The target is glutathione peroxidase, a member of an enzyme family that reduces peroxides. The site considered here is made mostly of surface loops, and the binder is a helical miniprotein of 79 residues.

Target sequence: MTLSDFSINDTHGKHIPLSCFNGQVLLISNTASECSFTKQYAELEALHQRYYSEGLIVIGFPCNQFGKQEPKSNDEILDFCQKNYGVTFLLSEKINVNGVHADPLWQWVTEEKPGIFATTQIKWNFSKFLIDRNGKVVGRYGPLTQPKKLSTHIEELLKQ

Starting binder sequence: MSPKQELLERYARVLRTSTDSEARDDAADGIFVISVPGYEGDPELRARYEAVLRRIPPAEARKTATSLAETRAVLRAQQ

The predicted pose of the binder on its target:
Amino acid sequence: MTLSDFSINDTHGKHIPLSCFNGQVLLISNTASECSFTKQYAELEALHQRYYSEGLIVIGFPCNQFGKQEPKSNDEILDFCQKNYGVTFLLSEKINVNGVHADPLWQWVTEEKPGIFATTQIKWNFSKFLIDRNGKVVGRYGPLTQPKKLSTHIEELLKQ
Amino acid sequence: MSPKQELLERYARVLRTSTDSEARDDAADGIFVISVPGYEGDPELRARYEAVLRRIPPAEARKTATSLAETRAVLRAQQ
């Protein structure tokens, strides 16, 4: 399977096949607007602004599975992110990333790039994955890794 | 030793001994999650991380734990 086999819905329920991003580099993150890591919204936006003209697509996936820190509706999430962090990158509808109802894209990326001790499950809010121009999962980053630290890897992938 | 203490020792061992930056970062994330407020009162979260213990045999786990004092020092330094 590759990135092009998956789709998402945006905050308004619009269907977006990920094959529309073929040839681009994707940075995806599960997000939560009531988390202590919400400064990462601004850093994700900075990566989006810095690299989108070179082929970076940033997608945030609101998720309530960690500490119940995303209780808002999709419209409220979009409004919060825009007003508080100036987010302009794509946000999906609220999803699950772990368990039997996990979004198929998140099931795929976690199996392609597992953590130590052969663990696949997402640990917390603001976990991140990089997917290269060929639709291969090439990076997995946890909540403690600030988005700005991904710049070197992103630049390497963009030069492919 | 409690499951939480054993998890902390296993993650701390990775931080002390691994040269793989991805492994070290993932271990630090593991320590963070099992240290969040409310971990002890969240059975789903506990079950998720206690399953990590089942992936390493007890004999190998004892080899990776050097001493309790060293492990406590590493964990304090991470907080």

At the start, binder helix 1 lies against target Ile116 and Phe117. Helix 2 runs past target Lys123 to a nonpolar cluster of Phe37, Trp124, Pro143 and Leu144. All structures and binding outcomes here are computed rather than measured, with outcomes drawn from a model's score for the interface.

The first variant carries Glu22Arg in binder helix 2, and predicted affinity is essentially unchanged. Glutamate forms a salt bridge with target Lys113, whereas arginine finds no lasting partner. Since even reversing the charge is tolerated, the bridge probably contributes little. The starting design is retained.

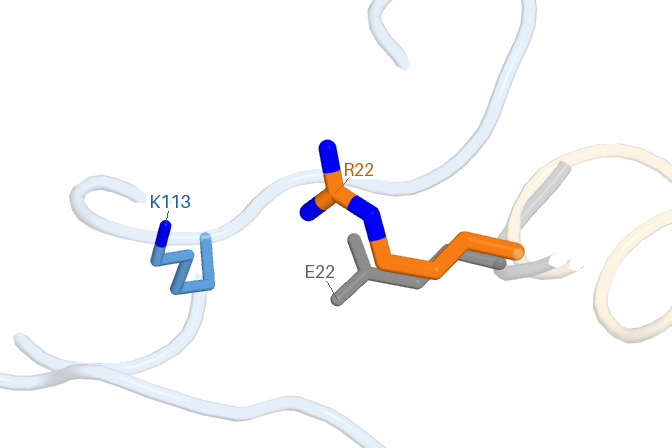
Glu22Arg is shown with target Lys113, with the old side chain gray, the new one orange and the target blue. Only one of the repeated predictions is pictured each time, with dashes for its possible hydrogen bonds; a bond that most other predictions lack is treated as absent in the text.

With Phe32Val, also in helix 2, predicted affinity decreases sharply. The phenylalanine ring nestles among target Phe37, Trp124, Pro143 and Leu144, but with valine the binder cannot be placed reliably. A short, branched side chain probably cannot span this cluster.

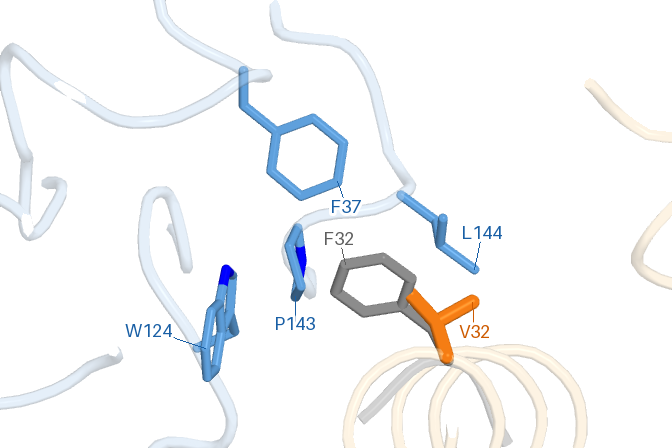
Phe32Val is shown with target Phe37, Trp124, Pro143 and Leu144.

Phe32Leu, at the same position, is far inferior by the score. Leucine is larger than valine and better suited to a helix, yet the binding arrangement is again uncertain. Hydrophobicity alone seems insufficient without the ring's size or flat face.

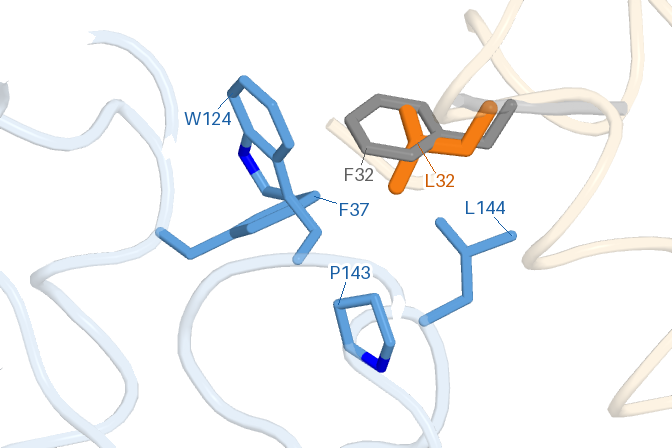
Phe32Leu appears among target Phe37, Trp124, Pro143 and Leu144.

Arg16Glu reverses a charge in helix 1, and predicted affinity increases. Neither side chain holds a contact with the target, and binder Arg10 leaves target Phe117, so the contacts do not explain the gain. This becomes the best design so far, and Glu16 is carried forward.

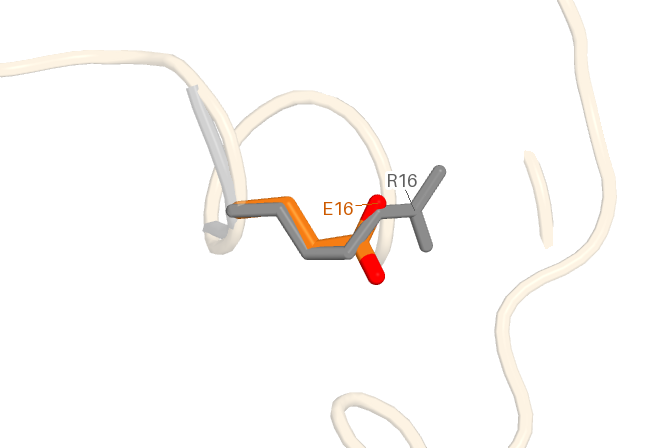
Arg16Glu is shown with no target residue near enough to draw.

The predicted effect of Gln78Leu, in helix 4, is negative. At this stage neither the polar glutamine nor the nonpolar leucine engages the target consistently, which leaves the loss unexplained. The binder keeps Gln78.

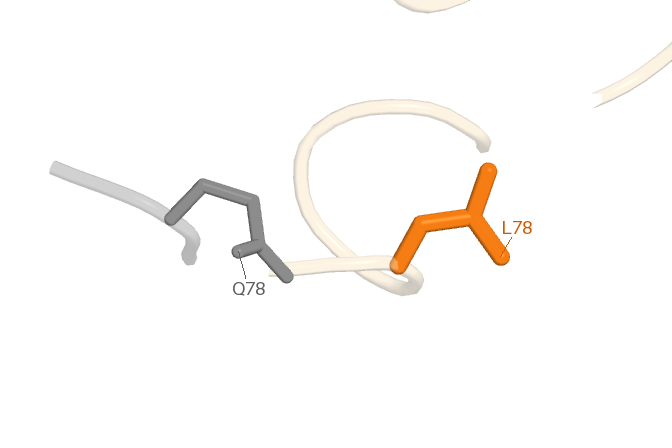
Gln78Leu is shown with the old binder laid onto the new pose and no target residue within drawing range.

Asp26Phe puts an aromatic ring into helix 2, with a strongly negative predicted effect. Aspartate sits against target Gly115 and Ile116, hydrogen-bonds to the Ile116 backbone and forms a salt bridge with target Lys123. Phenylalanine yields no dependable model of the complex, plausibly because it adds bulk and can make neither polar interaction.

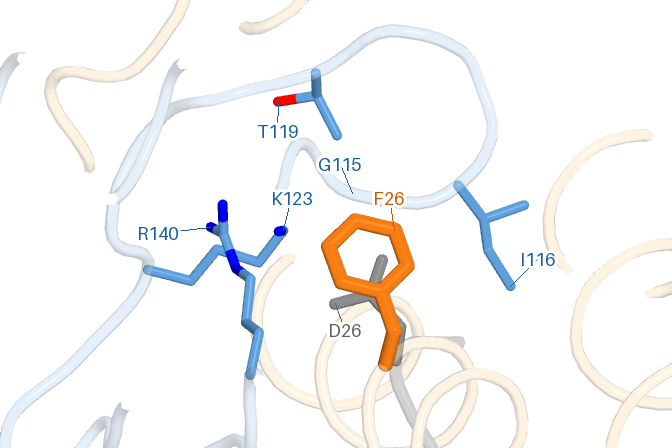
Asp26Phe is shown with target Gly115, Ile116, Thr119, Lys123 and Arg140.

One turn along the helix, Asp29Pro greatly decreases predicted affinity. Proline still touches target Gly142 and Pro143, but loses aspartate's contact with target Leu144 and the hydrogen bond to its backbone. The binder shifts, gaining some contacts while others go, including that of its Phe32 with target Leu144. Proline may also distort the helix, so the missing bond need not be the whole cause.

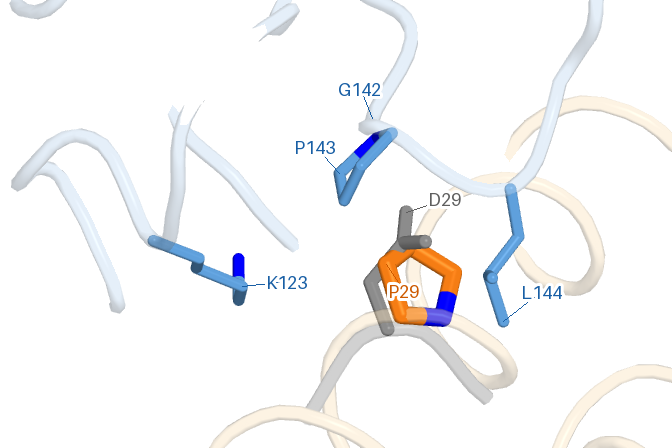
Asp29Pro appears beside target Lys123, Gly142, Pro143 and Leu144.

The variant with Arg55Glu, in helix 3, is far inferior by the score. Arginine rests against target Phe117, which glutamate only grazes. Binder Tyr49 gains a hydrogen bond to the target Lys123 backbone, but binder Phe32 loses target Pro143, and binder Arg48 loses its hydrogen bond to target Gln121. A long, cationic side chain may suit the aromatic neighbor better than a shorter acid does.

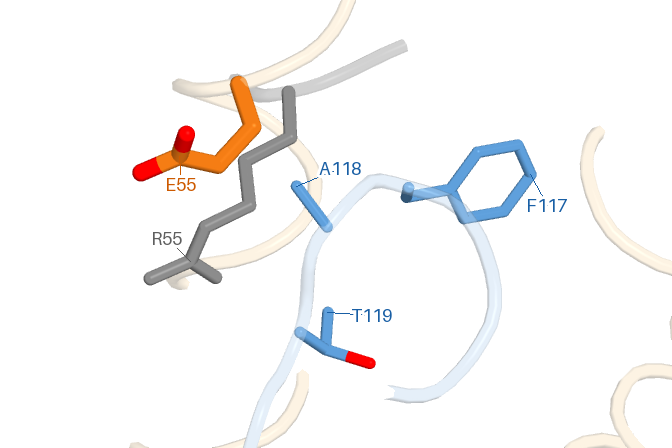
Arg55Glu is shown with target Phe117, Ala118 and Thr119.

Predicted affinity decreases with Ala23Phe in helix 2. Alanine hardly reaches target Ile116, while phenylalanine presses against it. The added contact brings no net benefit, perhaps because the ring crowds the loop held by nearby binder Asp26.

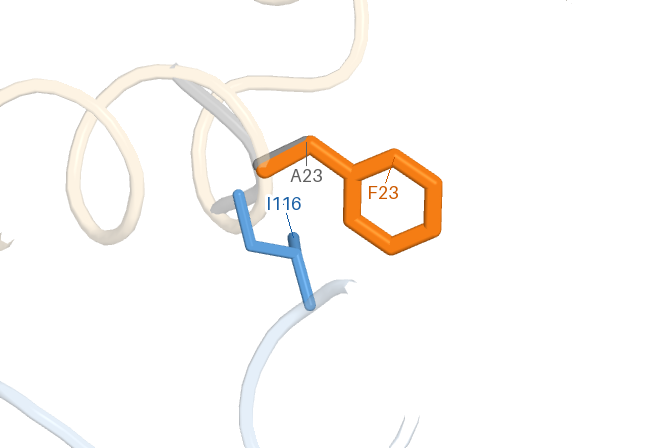
Ala23Phe appears next to target Ile116.

Asp26Val, in the same helix, has a large negative predicted effect. Valine is close to aspartate in size, but cannot make its hydrogen bond to target Ile116 or its salt bridge to target Lys123, and no reliable binding arrangement emerges. This suggests that bulk was not phenylalanine's only problem here.

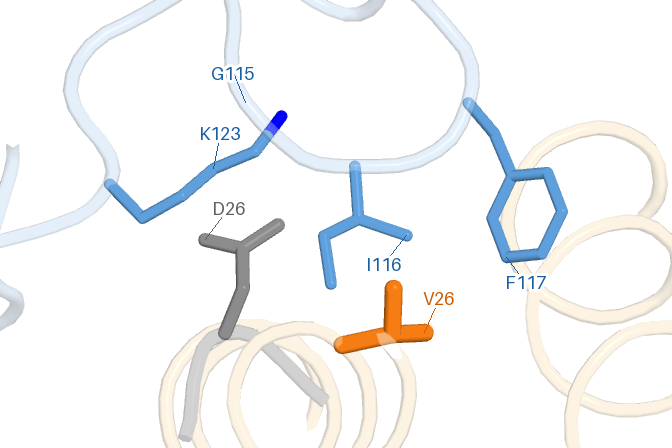
Asp26Val is shown with target Gly115, Ile116, Phe117 and Lys123.

Asp26Glu lengthens the acid by one methylene group, and predicted affinity decreases steeply. Glutamate keeps aspartate's interactions and adds others, including hydrogen bonds to target Thr119 and the target Phe117 backbone. However, binder Tyr11 and Val14 lose target Ile116, and binder Glu22 loses its salt bridge. The extra length may disturb the surrounding packing. Taken together, the mutations here suggest a need for both negative charge and short reach.

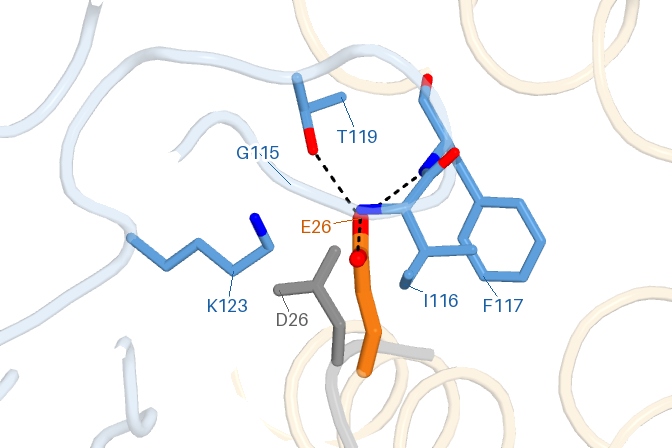
Asp26Glu is shown with target Gly115, Ile116, Phe117, Thr119 and Lys123.

Ile56Leu, in the loop after helix 3, is superior by the score. Isoleucine touches target Phe117, whereas leucine has no persistent target contact. The binder repositions: its Leu7 and Arg10 meet target Phe117, and its Lys63 hydrogen-bonds to the target Leu144 backbone. Meanwhile, binder Val33 leaves target Trp124 and binder Arg48 leaves target Gln121. The benefit may come indirectly from this new seating. Leu56 joins Glu16 in the best design so far.

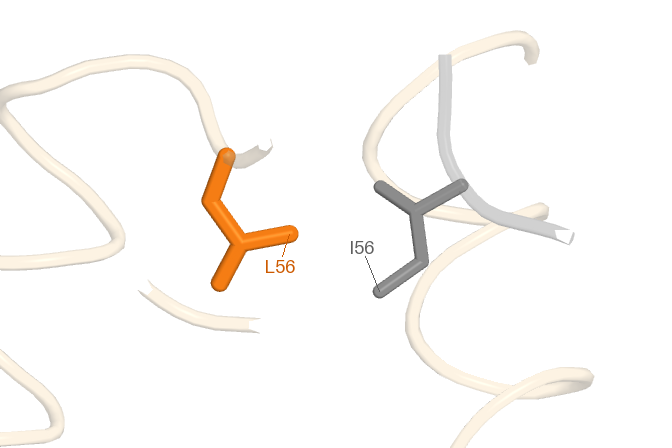
Ile56Leu is shown with the old binder overlaid on the new pose and no target residue close enough to draw.

For Leu75Glu, in helix 4, the predicted effect is strongly negative. Leucine lies against target Gly67, and glutamate gives up that contact. The binder moves, gaining contacts through helix 3 while its Leu7 loses target Phe117 and its Lys63 loses target Leu144. A nonpolar side chain probably fits against glycine more readily than a charge that prefers water.

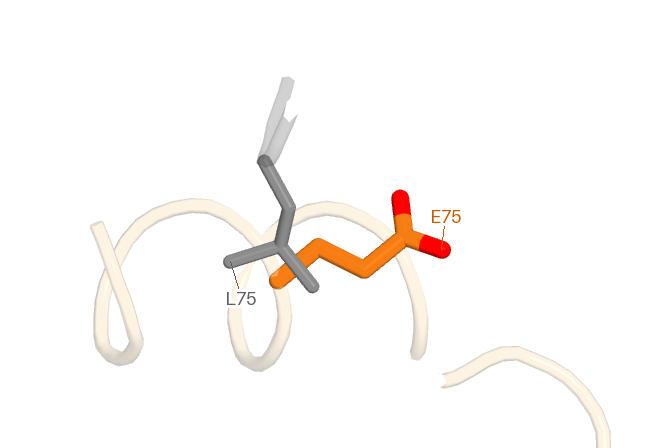
Leu75Glu is shown with the old binder superimposed on the new pose and no target residue in drawing range.

Thr64Val replaces a hydroxyl with a methyl group in helix 4, and predicted affinity increases. Both residues only brush target Leu144, and binder Lys63 loses its hydrogen bond to that residue's backbone. A more nonpolar neighbor may suit the leucine, though the contacts offer no clear explanation. Val64 is carried forward in the best design so far.

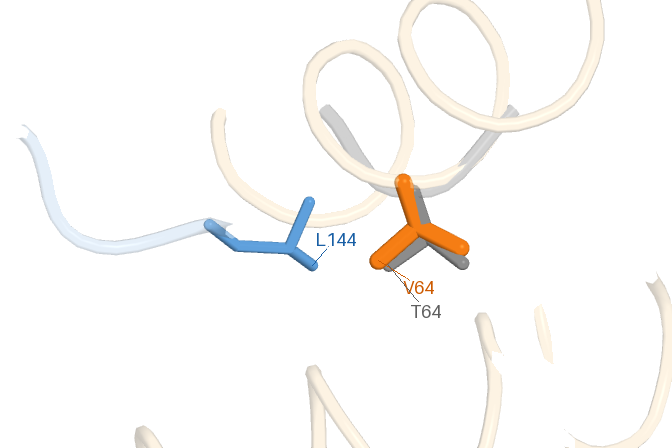
Thr64Val appears beside target Leu144.

Back in helix 2, Phe32Asn is far inferior by the score. Of the cluster that phenylalanine contacts, asparagine keeps only a faint touch on target Leu144. Binder Val36 loses target Trp124, binder Ser67 trades target Phe37 for Leu144, and binder Thr71 loses its hydrogen bond to target Ser36. As with valine and leucine, the likely cause is the missing ring.

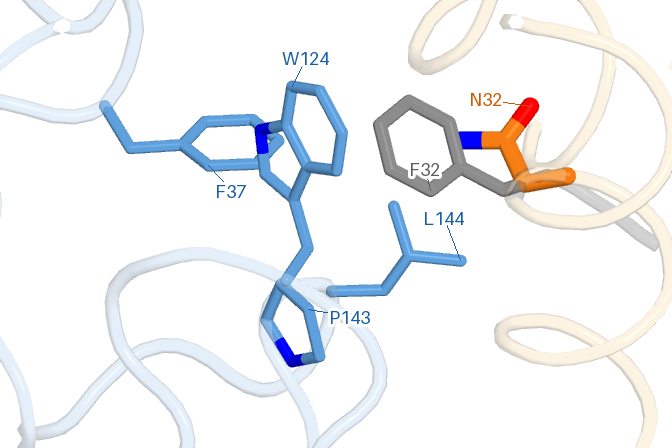
Phe32Asn is shown with target Phe37, Trp124, Pro143 and Leu144.

With Ala27Asn, also in helix 2, predicted affinity decreases greatly. Alanine just skims target Ile116, while asparagine makes fuller contact. Setting a larger, polar group against a hydrocarbon side chain may cost both space and hydration.

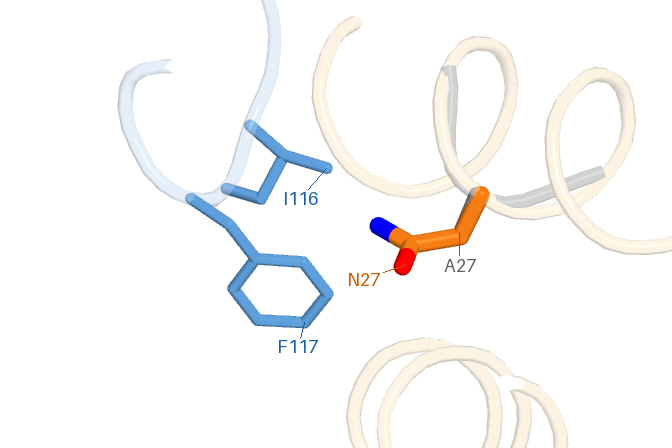
Ala27Asn appears with target Ile116 and Phe117.

Ala27Phe tries a ring at that position, and its predicted effect is strongly negative. Phenylalanine reaches both target Ile116 and Phe117, but the binder shifts. Its Val14 loses both residues and its Arg10 loses Phe117, despite new contacts from helices 3 and 4. Since polar and nonpolar replacements both do poorly, size is the likelier shared problem.

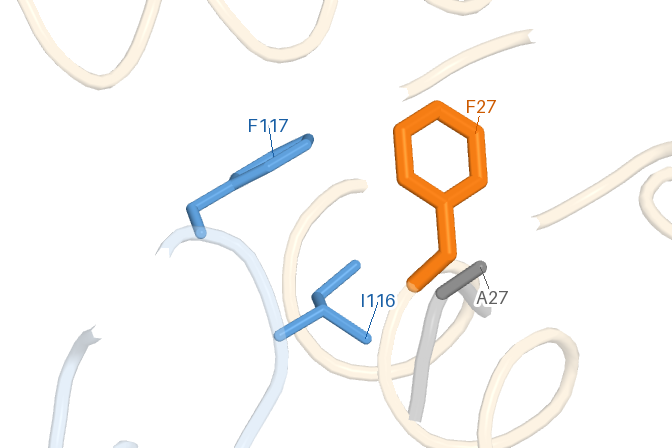
Ala27Phe is shown with target Ile116 and Phe117.

The best design overall combines Arg16Glu, Ile56Leu and Thr64Val. It is far superior to the start by the score, and its interface is predicted with confidence.

Final binder sequence: MSPKQELLERYARVLETSTDSEARDDAADGIFVISVPGYEGDPELRARYEAVLRRLPPAEARKVATSLAETRAVLRAQQ

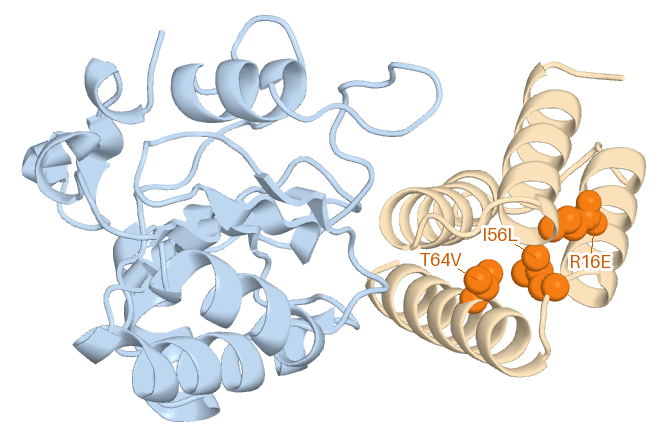
The final complex shows the target in pale blue and the binder in pale orange, with the side chains changed by Arg16Glu, Ile56Leu and Thr64Val as orange spheres.

Against this target, the predictions favor a binder anchored by helix 2. They call for an aromatic ring at binder position 32, facing target Phe37, Trp124, Pro143 and Leu144, and a short acid at position 26, linking the target Ile116 backbone and Lys123. Binder Asp29 adds hydrogen bonds to the backbone of target Gly142 and Leu144, although only proline was tried in its place.

Around this core, binder Leu7, Arg10, Tyr11 and Val14 cover the target's Ile116 and Phe117 patch. On helix 4, nonpolar Leu75 meets target Gly67, while Thr71 hydrogen-bonds to target Ser36 and Gln78 to target Gly67 and Gln69. The predictions also favor binder Glu16, Leu56 and Val64, although these touch the target little or not at all.

The changes to avoid in the binder, by these predictions, are larger side chains at Ala23 and Ala27, a longer or uncharged residue at 26, proline at 29, smaller nonaromatic residues at 32, glutamate at 55 or 75, and leucine at 78. Near target Ile116 especially, they favor preserving the close fit of small side chains over adding contacts.